# Recognition of a plasmid stabilization protein by an antibody Fv

The target is a plasmid stabilization protein from Acidobacteriota: MSQTSSPAHTKVAFKILFTEDALIDLEIILDYIRADDPEAAARFGNALLNHIELLATFPHIGAPVKQRKRVRKVLHTPVRIYYRIHEAKQIIEILHFWHTARQEPNF

The starting Fv, numbered sequentially along each chain: VH: EVQLVESGGGLVQPGGSLKLSCAASGFTFSDYEMNWVRQAPGKGLEWVARIESKNYNYDTYYADSVKDRFTISRDDSKNTAYLQMNNLKTEDTAVYYCARFDDDFSQPSEYWGQGTLVTVSS VL: QTVVTQEPSLTVSPGGTVTLTCGSSTGAITKYHDVNWVQQKPGQAPRGLIGSTNKRISGTPARFSGSLLGGKAALTLSGVQPEDEAEYYCLLSSKDSDVFGGGTKLTVL

Here is the predicted structure of the unmutated complex.
Amino acid sequence: MSQTSSPAHTKVAFKILFTEDALIDLEIILDYIRADDPEAAARFGNALLNHIELLATFPHIGAPVKQRKRVRKVLHTPVRIYYRIHEAKQIIEILHFWHTARQEPNF
Amino acid sequence: EVQLVESGGGLVQPGGSLKLSCAASGFTFSDYEMNWVRQAPGKGLEWVARIESKNYNYDTYYADSVKDRFTISRDDSKNTAYLQMNNLKTEDTAVYYCARFDDDFSQPSEYWGQGTLVTVSS
Amino acid sequence: QTVVTQEPSLTVSPGGTVTLTCGSSTGAITKYHDVNWVQQKPGQAPRGLIGSTNKRISGTPARFSGSLLGGKAALTLSGVQPEDEAEYYCLLSSKDSDVFGGGTKLTVL
């Protein structure tokens, strides 16, 4: 029965939505890995999705992006996930996936 | 229906103070950021200040042109945002709008009040 | 610091197509930026048209579209109507500041 979350737990799991840009970013990253090692691409993709599901429960775990309103970032090595929190609508909007070997985007 | 109504504009001398109000209705005020935008006569729009919702600790941000002179605040129990303007200058003469911006993933929205005129003149 | 630049004025015939641009002094505007487009007719309060660079706000006619073009944000009006005569502002949003462009006065002749 008791699936009780701790009192400090975020009250409600947020809905995760992906922007078109984020889906394109993800596909590019996965295709790059898949060309070398399809099983590594599948493992990376699954681990990345699991990390994103954690944001549904702990939306504020990522560090703020000072240049963008309500945008946070988390690292899933070697990819950084940029997301926006829509508190009123209980939505996490996945904005970008960025490979950390590149300079961080100019916001 | 969402409505934003500004009030408190008027004539004030340079160096004076004035407090503007933005009364909101038609939405859950405490869930949204609020902004002030001004427009000098015959000129374009200039963003002035933003105050975040309670969920973002009511964080405030200001344009460089008004920093340290203007203070944005809100009272969620009255569904009202405020702009306290101190040490007013003639270049602060403008129509002041309050606005609610919402960058929703699929259906953004944006609401503006009708504006209130502030004239800073001797 | 950040200066956002728009064409001061543009003219278009009814039924024509026009593209307004919005550039930033800090560099190219990309998919990593947030740009809004706002319309203001004489004597009226501003009205939002486009949010999040390319998403029409409810009530915005389908002839308005937002996009990115050559390192700038762009607002394209296709099949321009006489009532589109207005001033158009782009807004470049960031966490700690928002910057409006100088506005484009669109004349429909």

All structures and binding effects described here are computed predictions, and none has been measured.

## The target's strands and the heavy-chain loops

The first step is H:F105H/L:K31T (H: and L: mark the binder's heavy and light chains; target residues have no prefix). H:Phe105 rests against Leu17, Phe18, Thr19 and Glu93, while L:Lys31 touches Asp21 and forms a salt bridge with Asp25. Predicted affinity is about the same, and the starting Fv remains the working design. The histidine contacts only Glu93, to which it hydrogen-bonds, and the threonine loses the salt bridge. The new bond may offset the losses, but the two changes cannot be judged separately.

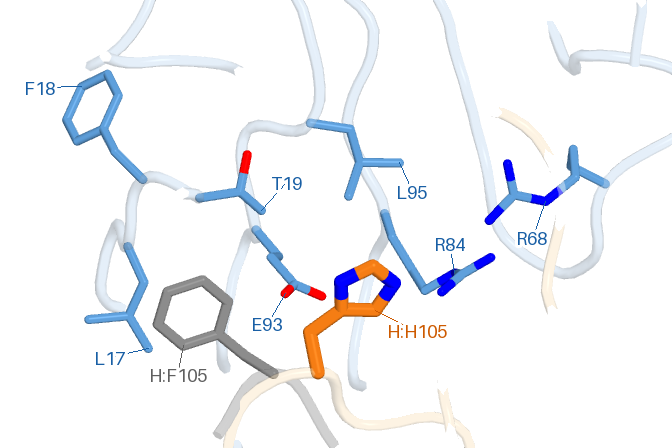
H:F105H near Leu17, Phe18, Thr19 and Glu93, with the old side chain gray, the new one orange and target residues blue. Throughout, dashed lines are the polar contacts of just the one model drawn; the description keeps to bonds found in a majority of the models.

Next, H:D31L replaces an aspartate that lies against Ala88. The variant performs about equally in silico and is set aside. Leucine only grazes Glu87. Elsewhere, H:Asp103 loses its salt bridges to Arg70 and Arg84, while H:Asn55 gains a hydrogen bond to Glu87 and L:Lys31 a salt bridge to Asp21. These shifts may roughly cancel.

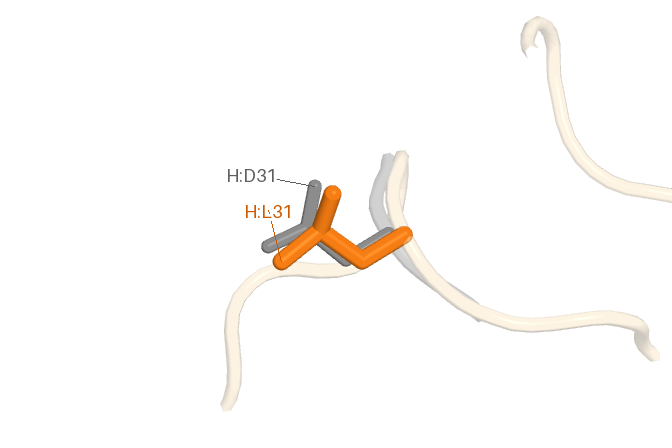
H:D31L, with the old binder laid onto the new pose and no target residue near enough to draw.

H:E52R/H:Q107I changes a glutamate paired with Arg70 and a glutamine that just reaches Lys89. It is predicted to weaken binding. The complex cannot be modelled reliably, so the new contacts are unknown. Repulsion between the introduced arginine and Arg70 is a plausible cause, though the isoleucine may contribute.

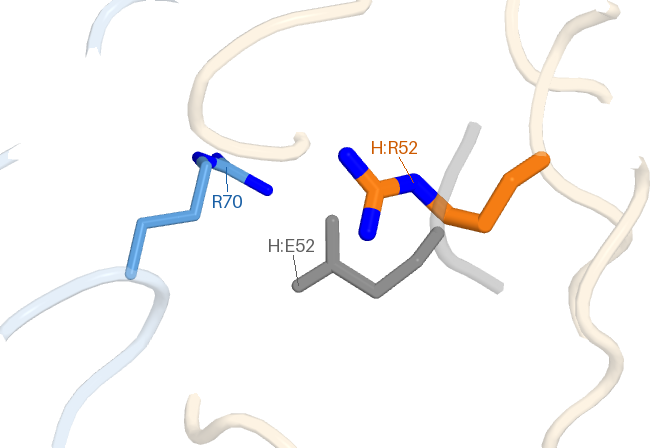
H:E52R, shown with the target's Arg70.

In H:N55Y/H:S106Y, tyrosines replace an asparagine that touches Glu87 and a serine with no lasting target contact. Predicted affinity rises, and both changes enter the working design. H:Tyr55 covers Glu87 and Ala88 on a short helix, and H:Tyr106 reaches Leu17 on a strand. The rings probably bury surface that the smaller side chains leave open.

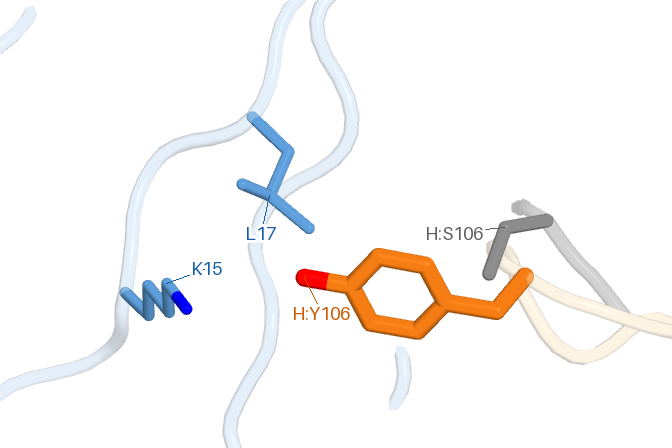
H:S106Y beside Lys15 and Leu17.

H:Y106S then takes the ring off Leu17 while leaving H:Tyr55 in place. This variant underperforms in silico, so the tyrosine stays. Serine makes only a glancing contact with Glu93. As a single change, it shows that H:Tyr106 contributes in its own right, most likely by covering the nonpolar side chain of Leu17.

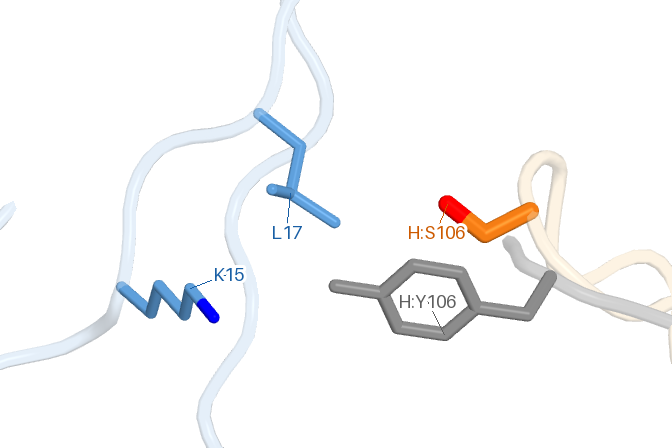
H:Y106S beside Lys15 and Leu17.

## The aromatic patch at the target's C-terminus

H:Y55G/L:Y32T exchanges two tyrosines. H:Tyr55 lies on Glu87 and Ala88, while L:Tyr32 sits among His96, Trp98, Pro105 and Phe107, its backbone hydrogen-bonded to Arg68. Predicted affinity falls. Glycine scarcely meets the target. Threonine keeps the Arg68 bond and the Phe107 contact and adds a hydrogen bond to the Asn106 backbone, but leaves the rest of the patch. Lost packing at either site could outweigh that new bond.

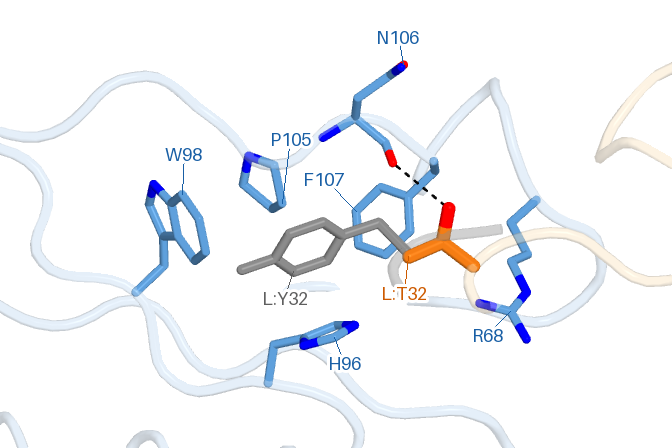
L:Y32T among Arg68, His96, Trp98, Pro105, Asn106 and Phe107.

L:Y32F removes only the hydroxyl from the ring in that same patch. The change is predicted to strengthen binding and is carried forward. Phenylalanine keeps all of the tyrosine's contacts, and the backbone of neighboring L:Lys31 gains a hydrogen bond to His96. A hydroxyl is costly to bury without a partner, so a plain ring may settle more easily among these largely nonpolar side chains.

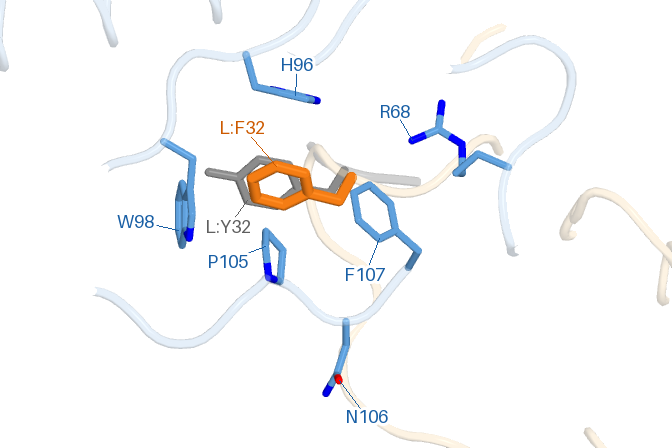
L:Y32F with His96, Trp98, Pro105 and Phe107.

The next step is H:Y56L/L:F32S. H:Tyr56 leans on Arg70 and Glu87 and hydrogen-bonds to the Ile85 backbone, and L:Phe32 occupies the aromatic patch. Predicted affinity is far lower. Leucine retains only Glu87. Serine finds polar contacts with Arg68, Arg84 and the Phe107 backbone but loses His96, Trp98 and Pro105. The pose shifts, and H:Asp102 parts from Lys89. New hydrogen bonds again seem a poor substitute for ring packing, although each change's share is unknown.

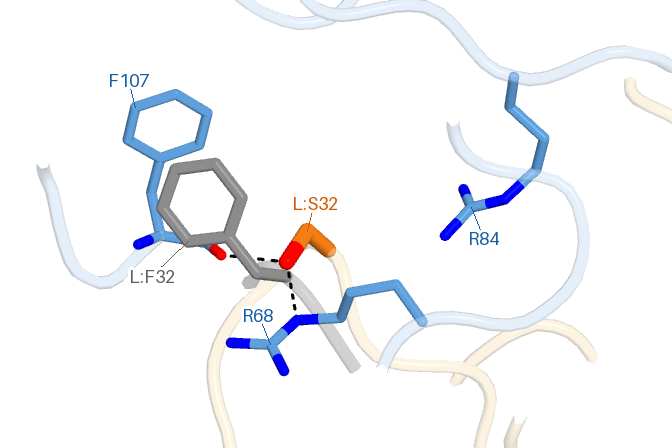
L:F32S near Arg68, Arg84 and Phe107, with the old binder laid onto the new pose.

## The Glu87 helix and nearby basic residues

H:Y55D/H:Y106I replaces the tyrosine on Glu87 and Ala88 together with the one on Leu17. Predicted affinity falls steeply. Aspartate loses Ala88 and sets a negative charge against Glu87, while isoleucine makes no consistent contact. Charge repulsion and an uncovered Leu17 probably combine, and hydrophobicity alone appears insufficient for H:106 to reach that leucine.

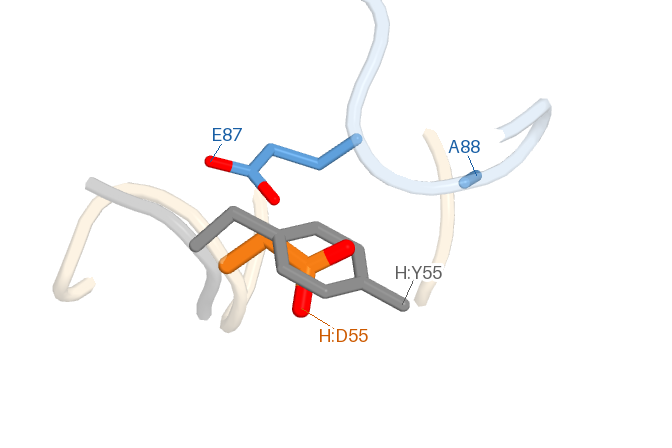
H:Y55D beside Glu87 and Ala88.

H:Y55R/L:D34F puts arginine in place of the ring on the helix, and phenylalanine in place of an aspartate that bridges Arg68 and Arg84. The pair underperforms in silico by a wide margin. Arginine touches Glu87 without forming a salt bridge and gives up Ala88. Phenylalanine meets Val71, Arg84 and Leu95 but cannot balance the charge of two arginines. The missing salt bridges are a likely cause, perhaps compounded by the loss of H:Tyr55.

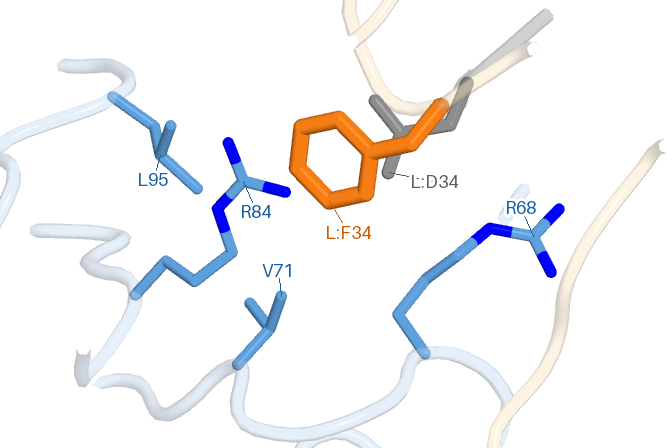
L:D34F among Arg68, Val71, Arg84 and Leu95.

Both residues changed in H:Y32A/H:D104G face Lys89: the tyrosine brushes it, and the aspartate lies against it in a salt bridge. The step is predicted to weaken binding. Neither replacement holds a target contact, though H:Tyr56 gains a hydrogen bond to Arg70. Loss of the charge pair is the simplest explanation, but the tyrosine could also help support the loops.

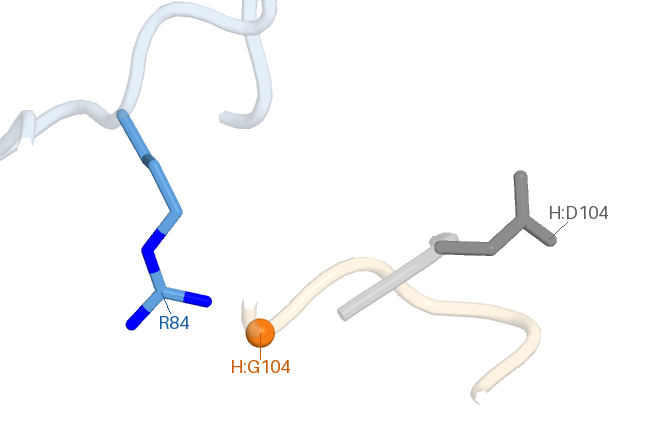
H:D104G with Arg84, the old binder laid onto the new pose.

H:Y55N/L:F32Y restores two starting residues, one at the contact with Glu87 and Ala88 and one in the aromatic patch. Predicted affinity is much lower. Asparagine hydrogen-bonds to Glu87 but misses Ala88. Tyrosine keeps the patch contacts, yet the bond from the L:Lys31 backbone to His96 disappears, as does that from H:Tyr56 to Ile85. The drop is larger than the earlier gain from L:Y32F alone, which suggests that H:Tyr55 also matters.

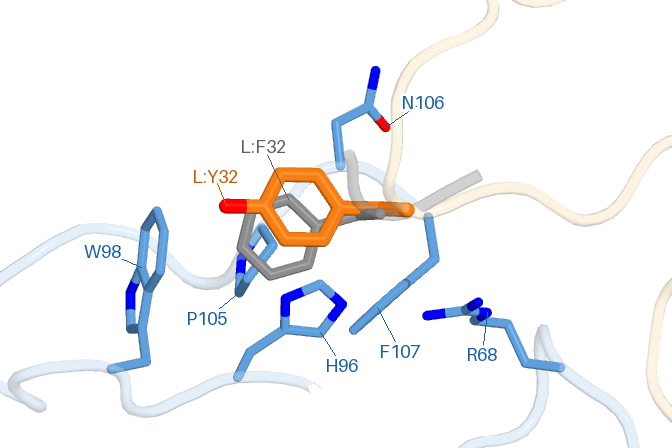
L:F32Y with His96, Trp98, Pro105 and Phe107.

## CDR-H3 against the strands and Lys89

H:F105P/L:K31R alters the phenylalanine on Leu17, Phe18, Thr19 and Glu93, and the lysine that contacts Asp21, Asp25 and His96. It outperforms the working design in silico and takes its place. Proline keeps Leu17 and Glu93 and trades the other two for His86 and Ile91, and H:Tyr106 now touches Ile91 too. Arginine preserves the Asp25 salt bridge and hydrogen-bonds to His96. Proline may stiffen the loop in a shape that fits the strands, and arginine offers more hydrogen-bond donors than lysine. Either could account for the gain.

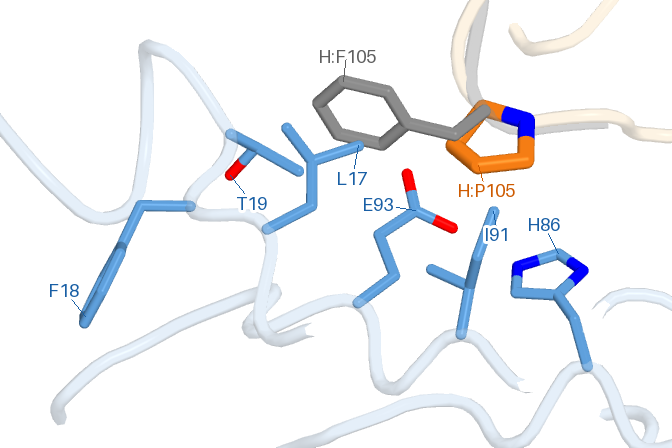
H:F105P with Leu17, Phe18, Thr19, His86, Ile91 and Glu93.

In H:D102Y/H:P105G, the outgoing residues are an aspartate paired with Lys89 and the proline seated on Leu17, His86, Ile91 and Glu93. Predicted affinity falls. Tyrosine finds no stable partner, and glycine offers just a backbone hydrogen bond to Glu93. H:Asp103 also loses its salt bridges to Arg70 and Arg84, so the cost may include a wider disturbance of a more flexible loop.

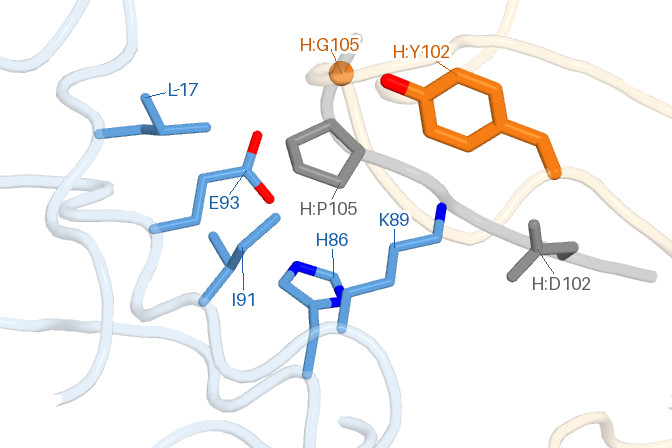
H:D102Y/H:P105G near Leu17, His86, Lys89, Ile91 and Glu93.

H:R50A/H:D104G removes an arginine that sits against the like-charged Lys69, along with an aspartate that pairs with Lys89. The variant underperforms in silico. Alanine is out of contact, and glycine holds Lys89 only through a backbone hydrogen bond. Any relief from repulsion seems too small to cover the losses. Both steps containing H:D104G lower predicted affinity, which points to a useful salt bridge, though neither isolates it.

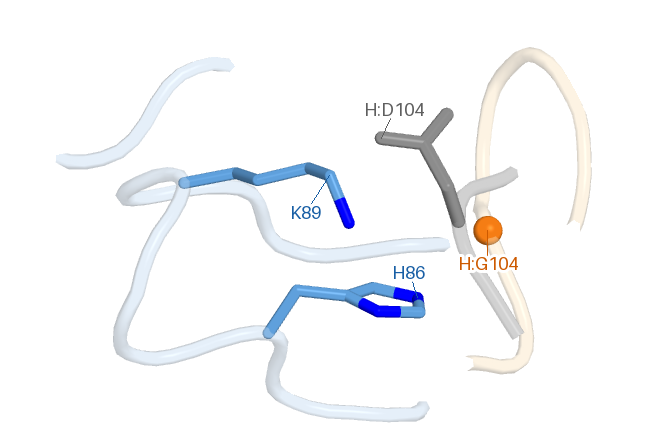
H:D104G beside His86 and Lys89.

## The loop at Lys69 and Arg70

H:E33D/H:Y56D shortens a glutamate that bridges Lys69 and Arg70, and replaces a tyrosine that lies on Arg70 and bonds to the backbone of Ile85 and Glu87. Predicted affinity is higher, and the working design takes both changes. Each aspartate forms a salt bridge with Arg70. Lys69 now pairs with L:Asp98, and L:Arg31 gains a salt bridge to Asp21. Extra negative charge probably suits this basic loop, and it is something the earlier leucine at H:56 cannot supply.

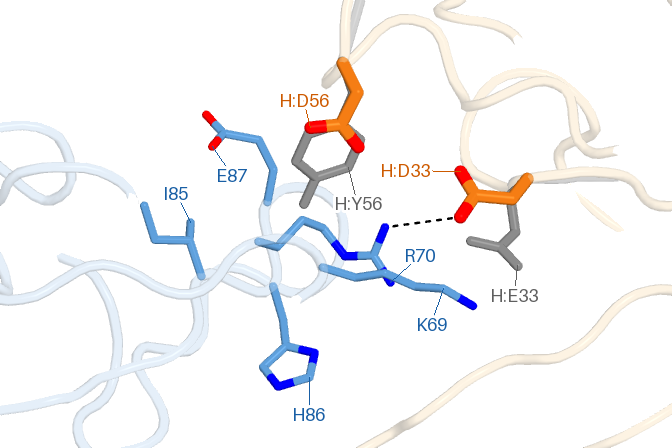
H:E33D/H:Y56D with Lys69, Arg70, Ile85 and Glu87.

H:R50Q/H:Y55G changes the arginine next to Lys69 and the tyrosine on Glu87 and Ala88. The combination is predicted to weaken binding and is not kept. Glutamine hydrogen-bonds to Lys69, but glycine hardly reaches Glu87, and salt bridges from H:Asp103 to Arg70 and from L:Lys55 to Glu93 are lost. Removing the ring may mask a benefit from the glutamine, which is not tested alone.

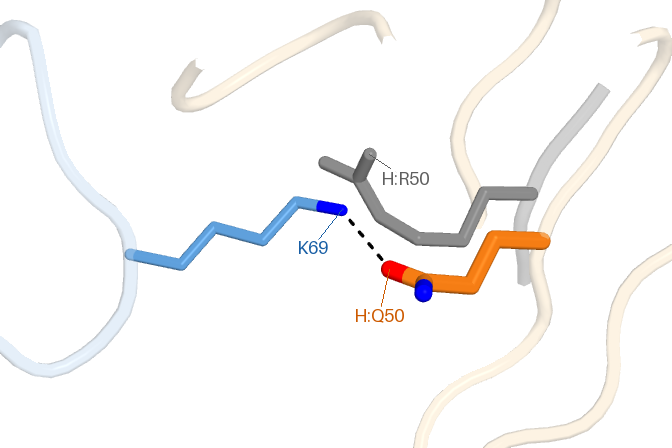
H:R50Q beside Lys69.

## The interface as a whole

The highest-ranked design carries H:E33D/H:N55Y/H:Y56D/H:F105P/H:S106Y/L:K31R/L:Y32F. Its predicted affinity is far higher than that of the starting Fv, and its interface is modelled with confidence.

Its sequence is: VH: EVQLVESGGGLVQPGGSLKLSCAASGFTFSDYDMNWVRQAPGKGLEWVARIESKYDNYDTYYADSVKDRFTISRDDSKNTAYLQMNNLKTEDTAVYYCARFDDDPYQPSEYWGQGTLVTVSS VL: QTVVTQEPSLTVSPGGTVTLTCGSSTGAITRFHDVNWVQQKPGQAPRGLIGSTNKRISGTPARFSGSLLGGKAALTLSGVQPEDEAEYYCLLSSKDSDVFGGGTKLTVL

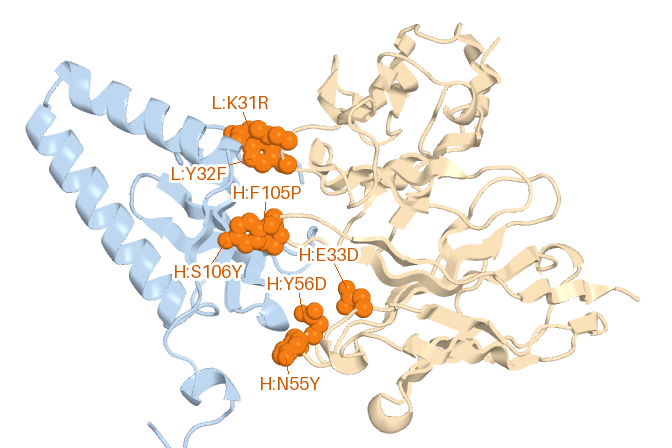
The final complex, with the target pale blue, the binder pale orange and side chains that differ from the start as orange spheres.

The predictions favor rings at the main packing sites. Single changes give the clearest evidence: phenylalanine over tyrosine at L:32, against His96, Trp98, Pro105 and Phe107, and tyrosine over serine at H:106, against Leu17. Paired changes also support tyrosine at H:55, across Glu87 and Ala88, and proline at H:105, on the strands.

Around these sites, the predictions favor complementary charge. Aspartates at H:33, H:56 and H:103 surround Arg70, with H:Asp103 also reaching Arg84. L:Asp34 pairs with Arg68 and Arg84, L:Asp98 with Lys69, and H:Asp102 and H:Asp104 with Lys89. Where the target is acidic, L:Arg31 meets Asp21 and Asp25, and L:Lys55 meets Glu93.

The predictions argue, mostly from paired changes, against small side chains at L:32, H:55 and H:106, glycine at H:105, a positive charge facing Arg70, and removal of the aspartates at L:34, H:102 or H:104. In these models, an added hydrogen bond seldom makes up for a lost ring or salt bridge.